A helical protein surface that mixes hydrocarbon with charge sets a binder two tasks: it has to cover the nonpolar side chains closely while leaving their charged neighbours with water or a suitable partner. The site considered here, on a bacterial type II toxin-antitoxin system RelE/ParE family toxin, posed that problem to a nanobody (VHH). All structures and binding outcomes below were computed predictions, with no affinity measurements behind them.

Target sequence: MQIRWLPSAAEDLEGIHEYLSSNHPNYAARTIRAIYEAVQGLRRFPYRGRPTSEPGVRVMQLPRSPYLIFYRLHEGAIEVLYIRHGAQDNPL

Starting nanobody: QVQLVESGGGLVQPGGRLRLSCAASGFTSRISLTQWYRQSPGTERELVAAILLVAGFTDYGDSVKGRFTISRDNAKTTVYLEMNSLKPEDTATYYCSASRRNTEYWGRGTQVTVSS

Computed backbone of the complex, before any changes:
Amino acid sequence: MQIRWLPSAAEDLEGIHEYLSSNHPNYAARTIRAIYEAVQGLRRFPYRGRPTSEPGVRVMQLPRSPYLIFYRLHEGAIEVLYIRHGAQDNPL
Amino acid sequence: QVQLVESGGGLVQPGGRLRLSCAASGFTSRISLTQWYRQSPGTERELVAAILLVAGFTDYGDSVKGRFTISRDNAKTTVYLEMNSLKPEDTATYYCSASRRNTEYWGRGTQVTVSS
Repeated sequence: MQIRWLPSAAEDLEGIHEYLSSNHPNYAARTIRAIYEAVQGLRRFPYRGRPTSEPGVRVMQLPRSPYLIFYRLHEGAIEVLYIRHGAQDNPL
Repeated sequence: QVQLVESGGGLVQPGGRLRLSCAASGFTSRISLTQWYRQSPGTERELVAAILLVAGFTDYGDSVKGRFTISRDNAKTTVYLEMNSLKPEDTATYYCSASRRNTEYWGRGTQVTVSS
């Protein structure tokens, strides 16, 4: 099952990287890699995320990180939709 | 004016190599995601490879993983697709895409033909 990054998710990841690089530089590289590796893990465990109120959309939270990865399974691919910070009001 | 121009396609024998280029111009900000797609007549467009600006992370379609490599020249905003061990099944028109602010930009495509 292939990974398909939607532009919105790629832009979210870039924004997270820019924020962390400016404000928490010792944390930035680890966090970005953790997000990427969690997305890759969906190839083996595509249902790891819990369902959301939006049909077909699942959410996965990283261990030791406030970031939430929203994705769906569509036409044999895992589509990464967007990434949110868990301290925001529950967007689910 | 935003433009994407693919180049480097051609005719090669099975087992051959090609390098495709996707040259971007007219972008005023960084491109977060560049992708290569391919399409043969009568088929749906297939995602081949992607490269993210962040850390240069890459992903590949299952049919090309281990044979194709996507890379970026940050100085020129050019993205490459190195294609090795080419097979007749790789015959297609190859397109690059880039996205900015909910707008997808596409090149016109470059033809790759793998035949004896």

Residues are numbered sequentially along each chain, not by an antibody convention. The toxin offered a nonpolar surface including Trp5, Ala10, Leu13, Ile32 and Tyr36, flanked by acidic Glu11, Glu14 and Glu18 and by basic Arg4 and Arg43. The starting nanobody, which served as the first lead, met it mainly through CDR1 and CDR2. Every change was made in the nanobody.

## Round 1: V54T

The predicted binding outcome for V54T, with the current lead as the point of comparison, was a wash. In CDR2, Val54 lay against the toxin's Leu13, Glu14, His17 and Ile32. Threonine, nearly the same shape, stayed against Leu13, His17 and Ile32 and formed a hydrogen bond to the Glu14 backbone. That bond may have offset the cost of burying a hydroxyl. The lead kept valine.

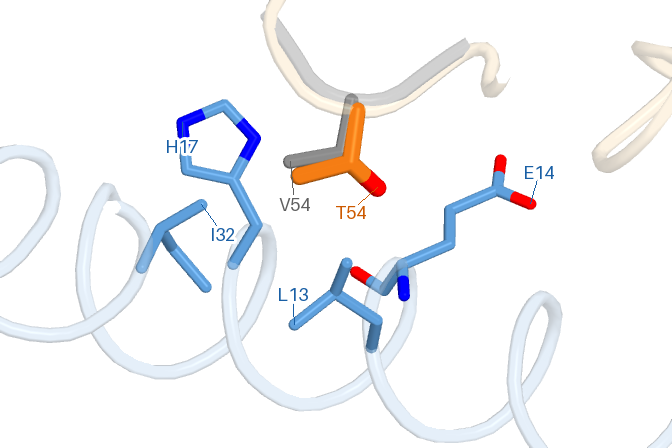
V54T beside target Leu13, Glu14, His17 and Ile32, with the old side chain gray, the new one orange and target residues blue. Here and below, any dashes link polar atoms that lie close in one sampled model; the text follows the consensus of the predictions, so the two can differ.

## Round 2: F57V

With F57V, binding was likely to be much poorer. The Phe57 ring in CDR2 had rested on the target's Ile32, Arg33 and Tyr36, whereas the valine variant could not be placed reliably on the toxin. Valine is hydrophobic too, but it is short and branches close to the backbone, so it probably failed to reach this surface.

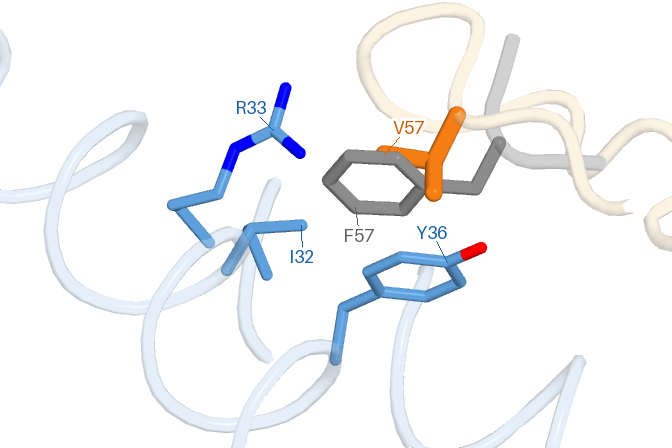
F57V with target Ile32, Arg33 and Tyr36.

## Round 3: L33T

Predicted binding by the L33T variant trailed far behind that of the current lead. Leu33 in CDR1 had covered the toxin's Trp5 and Pro7, and with threonine no dependable complex emerged. A shorter, partly polar side chain was plausibly a poor cover for those nonpolar rings.

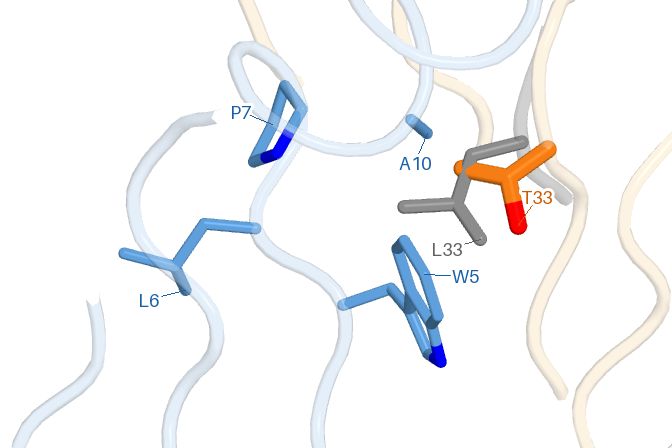
L33T with target Trp5, Leu6, Pro7 and Ala10.

## Round 4: S32Y/L53H

For S32Y/L53H, the computed outcome was a loss. Ser32 in CDR1 had touched the target's Ala10 and Glu11 and hydrogen-bonded to Glu14; tyrosine touched the same residues without the bond. In CDR2, Leu53 had leaned on Glu14, while histidine found no lasting partner.

The nanobody's Arg30 and Arg101 gained packing against the target's Glu14 and Glu11, respectively, but its Val54 left Ile32 and its Asp59 lost a hydrogen bond to Gln40. Either change could have caused the decline.

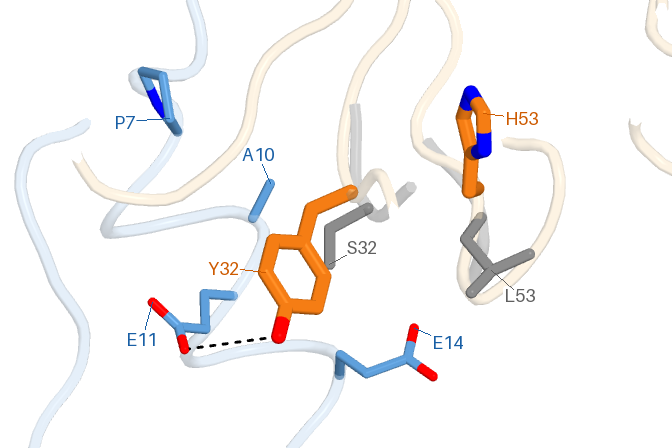
S32Y/L53H with target Pro7, Ala10, Glu11 and Glu14.

## Round 5: D59K

D59K was expected to make binding far poorer, and the variant had no trustworthy bound arrangement. Asp59 in CDR2 had touched the toxin's Ile3, hydrogen-bonded to Gln40 and formed a salt bridge with Arg43. Lysine presumably turned that attraction into repulsion, in a region where the nanobody's Lys65 already lay near Arg43.

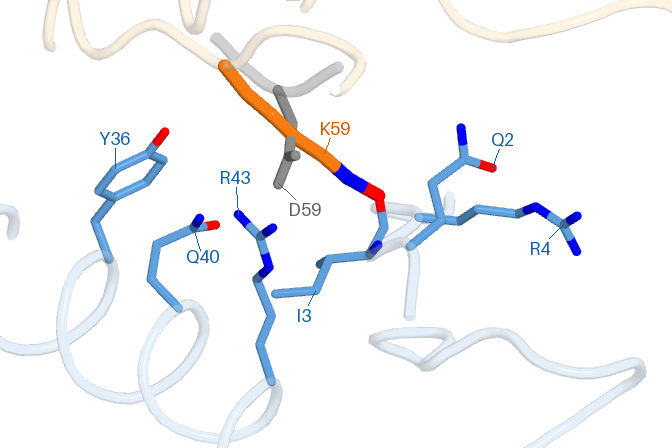
D59K with target Gln2, Ile3, Arg4, Tyr36, Gln40 and Arg43.

## Round 6: V54Y/D59G

Modelled binding by V54Y/D59G fell well short of the current lead's, with no clear docking position. Tyrosine put a large ring where valine had fitted among the target's Leu13, Glu14, His17 and Ile32. Glycine removed the carboxylate that had engaged its Gln40 and Arg43. Crowding and lost polar bonds were both plausible causes, and this round could not separate them.

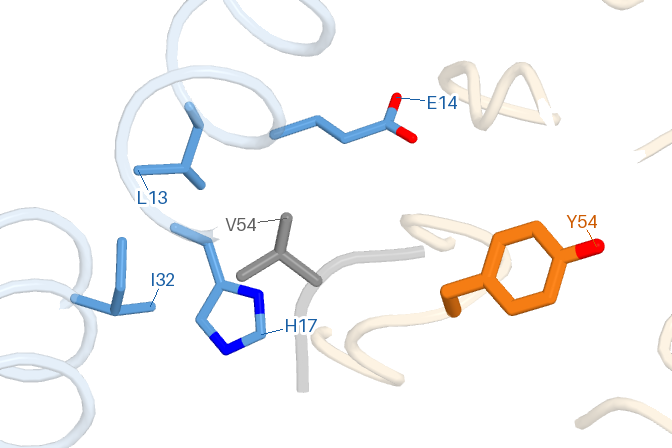
V54Y with target Leu13, Glu14, His17 and Ile32, the variant laid onto the earlier design's pose.

## Round 7: L52A

Against the current lead, L52A was a large predicted loss. Leu52 in CDR2 had sat against the toxin's Trp5 and Ala10, and the alanine variant settled into no convincing complex. Trimming leucine to a methyl group probably left a gap over this nonpolar patch.

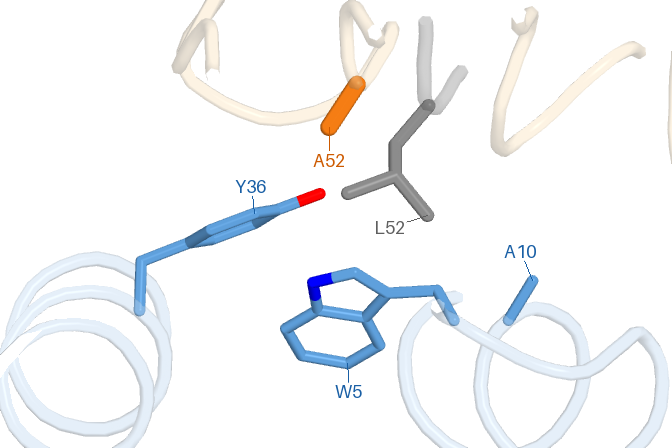
L52A with target Trp5, Ala10 and Tyr36.

## Round 8: L33P/F57T

With L33P/F57T, binding was likely to be far weaker, and the nanobody's position became uncertain. Proline replaced the leucine covering the target's Trp5 and Pro7, and would also constrain the CDR1 backbone. Threonine replaced the ring lying on its Ile32, Arg33 and Tyr36. Both positions had already responded badly to shorter side chains, so both changes may have contributed.

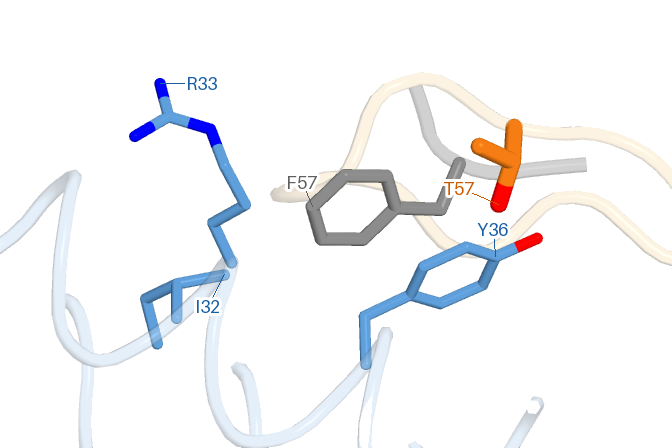
F57T with target Ile32, Arg33 and Tyr36.

## Round 9: L33G

Predicted binding by the L33G variant lagged far behind the current lead's, again without a reliable complex. Glycine left no side chain to meet the toxin's Trp5 and Pro7. Together with the threonine and proline variants, this suggested that position 33 needed the nonpolar reach of leucine.

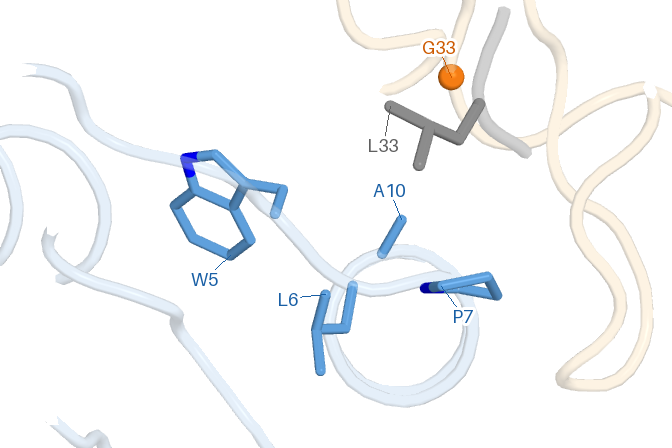
L33G with target Trp5, Leu6, Pro7 and Ala10.

## Round 10: S32T/A55L

The computed outcome for S32T/A55L was a gain. Like serine, Thr32 lay by the target's Ala10, Glu11 and Glu14, but its hydrogen bond went to Glu11 instead of Glu14. Ala55 in CDR2 had made no sustained contact, whereas leucine reached the target's Ala29 and Ile32. In CDR3, Asn102 now touched the toxin's Ser8 and hydrogen-bonded to its backbone, and Glu104 met Pro7.

Covering more nonpolar surface while retaining a hydroxyl among the glutamates was a reasonable explanation, although neither change was tried alone. Both were carried forward in the new lead.

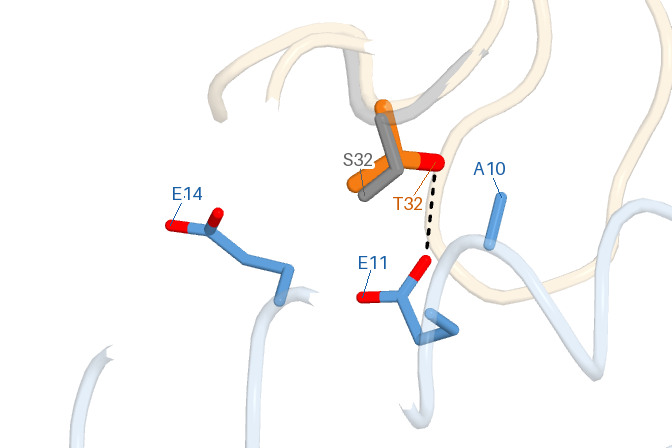
S32T with target Ala10, Glu11 and Glu14.

## Round 11: F57L

With F57L added, binding was likely to be better. Where phenylalanine had spanned the toxin's Ile32, Arg33 and Tyr36, leucine engaged only Tyr36. The nanobody also lost the salt bridge from Arg30 to the target's Glu14, and the packing of Asn102 against Ser8.

These contacts did not explain the improvement. Leucine may have kept the reach that valine lacked while fitting more easily beside the new Leu55. The variant became the current lead.

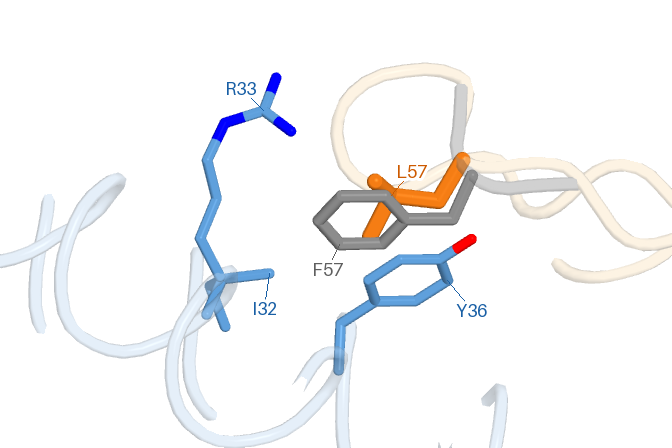
F57L with target Ile32, Arg33 and Tyr36.

## Round 12: L52Y/L53I

Modelled binding by L52Y/L53I trailed the current lead's by a wide margin, and no credible bound position was found. Tyrosine brought bulk and a hydroxyl to the spot where leucine had met the target's Trp5 and Ala10. Isoleucine moved the branch point of the side chain that had leaned on its Glu14. Either could have disturbed the fit of CDR2.

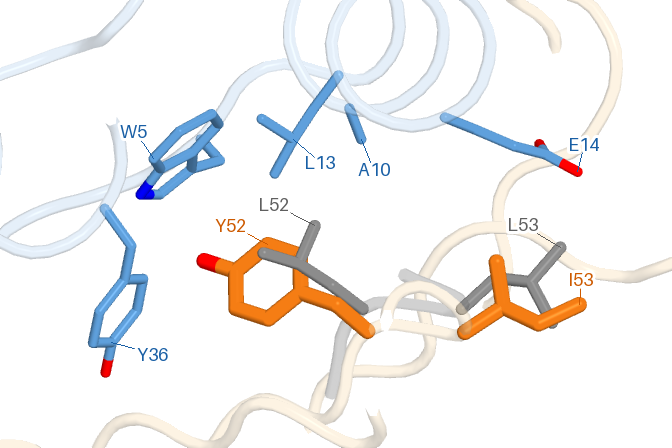
L52Y/L53I with target Trp5, Ala10, Leu13, Glu14 and Tyr36.

## Round 13: V54Y

On its own, V54Y was a large predicted loss. Valine had nestled among the toxin's Leu13, Glu14, His17 and Ile32, but tyrosine only grazed Glu14. The nanobody's Thr32 also lost its hydrogen bond to Glu11 and its contacts with Ala10 and Glu14.

New contacts from the nanobody's Arg30, Leu55 and Arg101, to the target's Glu14, Leu13 and Glu11 respectively, did not compensate. Since threonine had been tolerated at position 54, the ring was probably too large for the space.

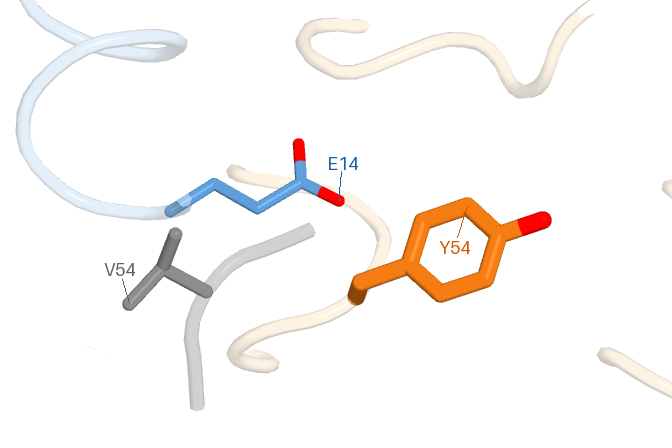
V54Y with target Glu14, the old binder laid onto the new pose.

## Round 14: L52G/L57H

L52G/L57H was expected to bind much more poorly, and its placement on the toxin was unresolved. Glycine stripped away the side chain covering the target's Trp5 and Ala10, while histidine set a polar ring where leucine had met its Tyr36. The earlier alanine result suggested that shortening position 52 could suffice, leaving the effect of histidine unknown.

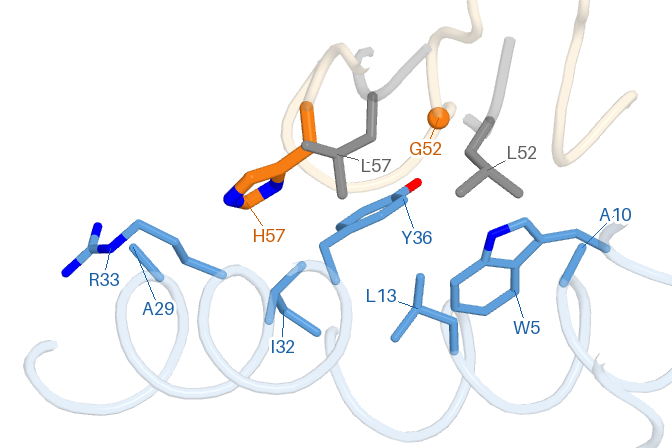
L52G/L57H with target Trp5, Ala10, Leu13, Ala29, Ile32, Arg33 and Tyr36.

## Round 15: Q35D/R100Y

Predicted binding by Q35D/R100Y fell far below that of the current lead. Gln35 in CDR1 had only brushed the target's Arg4 and Trp5, and aspartate held no consistent contact. At position 100 in CDR3, tyrosine remained as marginal to the target's Glu11 as arginine had been.

The nanobody nevertheless shifted. Its Leu52 reached the toxin's Tyr36 and its Leu57 reached Arg33, while its Thr32 lost both packing and hydrogen bonding with Glu11. The original residues may have supported the loops, or Arg100 may have offered longer-range attraction to the glutamates.

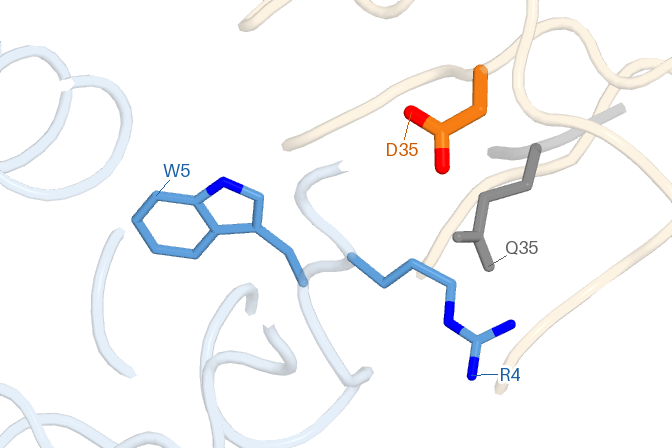
Q35D with target Arg4 and Trp5.

## Round 16: V54D/D59Y

The computed outcome for V54D/D59Y was a heavy loss, with no well-defined complex. Aspartate at position 54 would put a negative charge beside the target's Leu13, Ile32 and acidic Glu14. Tyrosine at position 59 gave up the salt bridge to its Arg43. Both looked chemically unfavorable, but their shares could not be assigned.

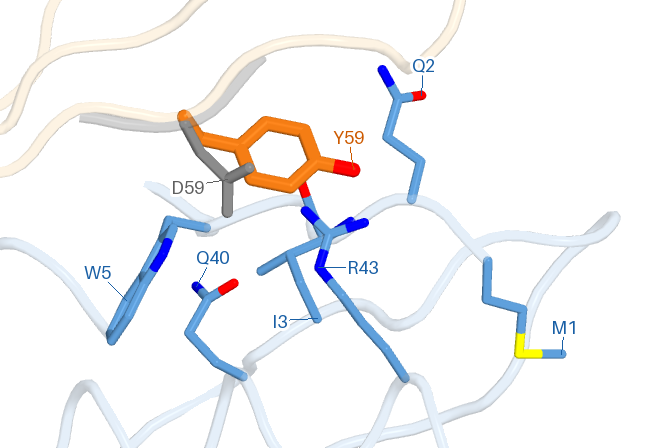
D59Y with target Met1, Gln2, Ile3, Trp5, Gln40 and Arg43, the variant laid onto the earlier design's pose.

## Round 17: T32F/T58L

With T32F/T58L, binding was likely to be far poorer. Phe32 still touched the toxin's Ala10, Glu11 and Glu14 but could not supply threonine's hydrogen bond to Glu11. In CDR2, Leu58 retained the backbone hydrogen bond that Thr58 had made to the target's Tyr36.

The nanobody's Leu33 lost contact with Ala10, although its Arg30 and Arg101 gained salt bridges to Glu14 and Glu11, respectively. A nonpolar ring among carboxylates was one plausible liability, but position 58 could also have contributed.

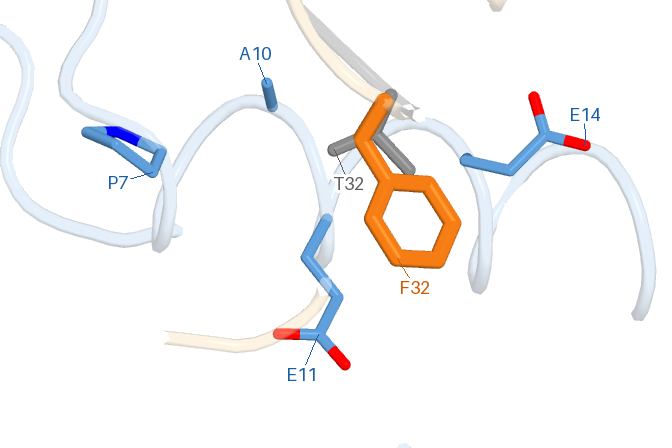
T32F with target Pro7, Ala10, Glu11 and Glu14.

## Round 18: T32I

Modelled binding by the T32I variant trailed that of the current lead. Isoleucine stayed against the target's Ala10 and Glu11 but lost the hydrogen bond to Glu11 and the contact with Glu14, even as the nanobody's Arg30 regained its salt bridge to Glu14. Isoleucine branches like threonine, so the result pointed to the value of the hydroxyl, the smaller size, or both.

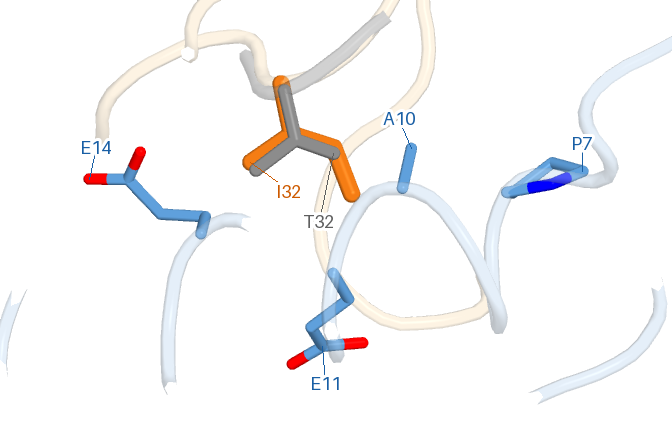
T32I with target Pro7, Ala10, Glu11 and Glu14.

## Round 19: T58M

Relative to the current lead, T58M was a predicted loss. The backbone hydrogen bond to the toxin's Tyr36 survived, and the nanobody's Arg30 and Asn102 recovered contacts with the target's Glu14 and Ser8. Nothing in these contacts accounted for the decline. Threonine, which favors strand geometry, may have helped hold CDR2 in shape.

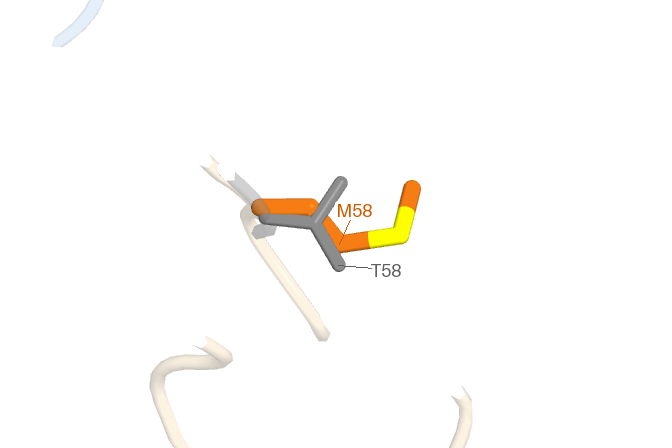
T58M, with no target residue close enough to be drawn.

## What the site asked of a binder

The best design overall was the lead from round 11, carrying S32T/A55L/F57L. It was predicted to bind better than the starting nanobody, and its interface was modelled with confidence.

Final sequence: QVQLVESGGGLVQPGGRLRLSCAASGFTSRITLTQWYRQSPGTERELVAAILLVLGLTDYGDSVKGRFTISRDNAKTTVYLEMNSLKPEDTATYYCSASRRNTEYWGRGTQVTVSS

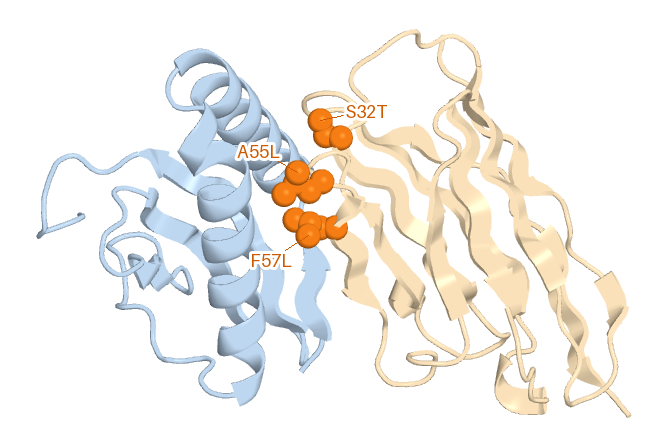
The whole final complex, with the target pale blue, the binder pale orange and the side chains that differ from the start as orange spheres.

The predictions favored a closely fitted aliphatic centre. The nanobody's Leu33 and Leu52 covered the toxin's Trp5 and Ala10, and neither tolerated shortening. Position 54 suited a compact side chain, valine or threonine, against the target's Leu13, His17 and Ile32. Leucine at 57 was preferred to phenylalanine against Tyr36, while valine fared badly. Leu55 extended the cover over the target's His17, Ala29, Ile32 and Arg33, though its benefit was seen only together with Thr32.

Around that centre, the predictions favored a small hydroxyl-bearing residue at nanobody position 32 among the toxin's glutamates, threonine at 58, and aspartate at 59 facing its Gln40 and Arg43. They argued against a bulky ring at 54, a positive charge at 59, larger hydrophobic residues at 32, and the joint replacement of Gln35 and Arg100. Extra contacts were no guide in themselves: the salt bridge from the nanobody's Arg30 to the target's Glu14 was absent from the best design and returned in several variants predicted to bind more weakly.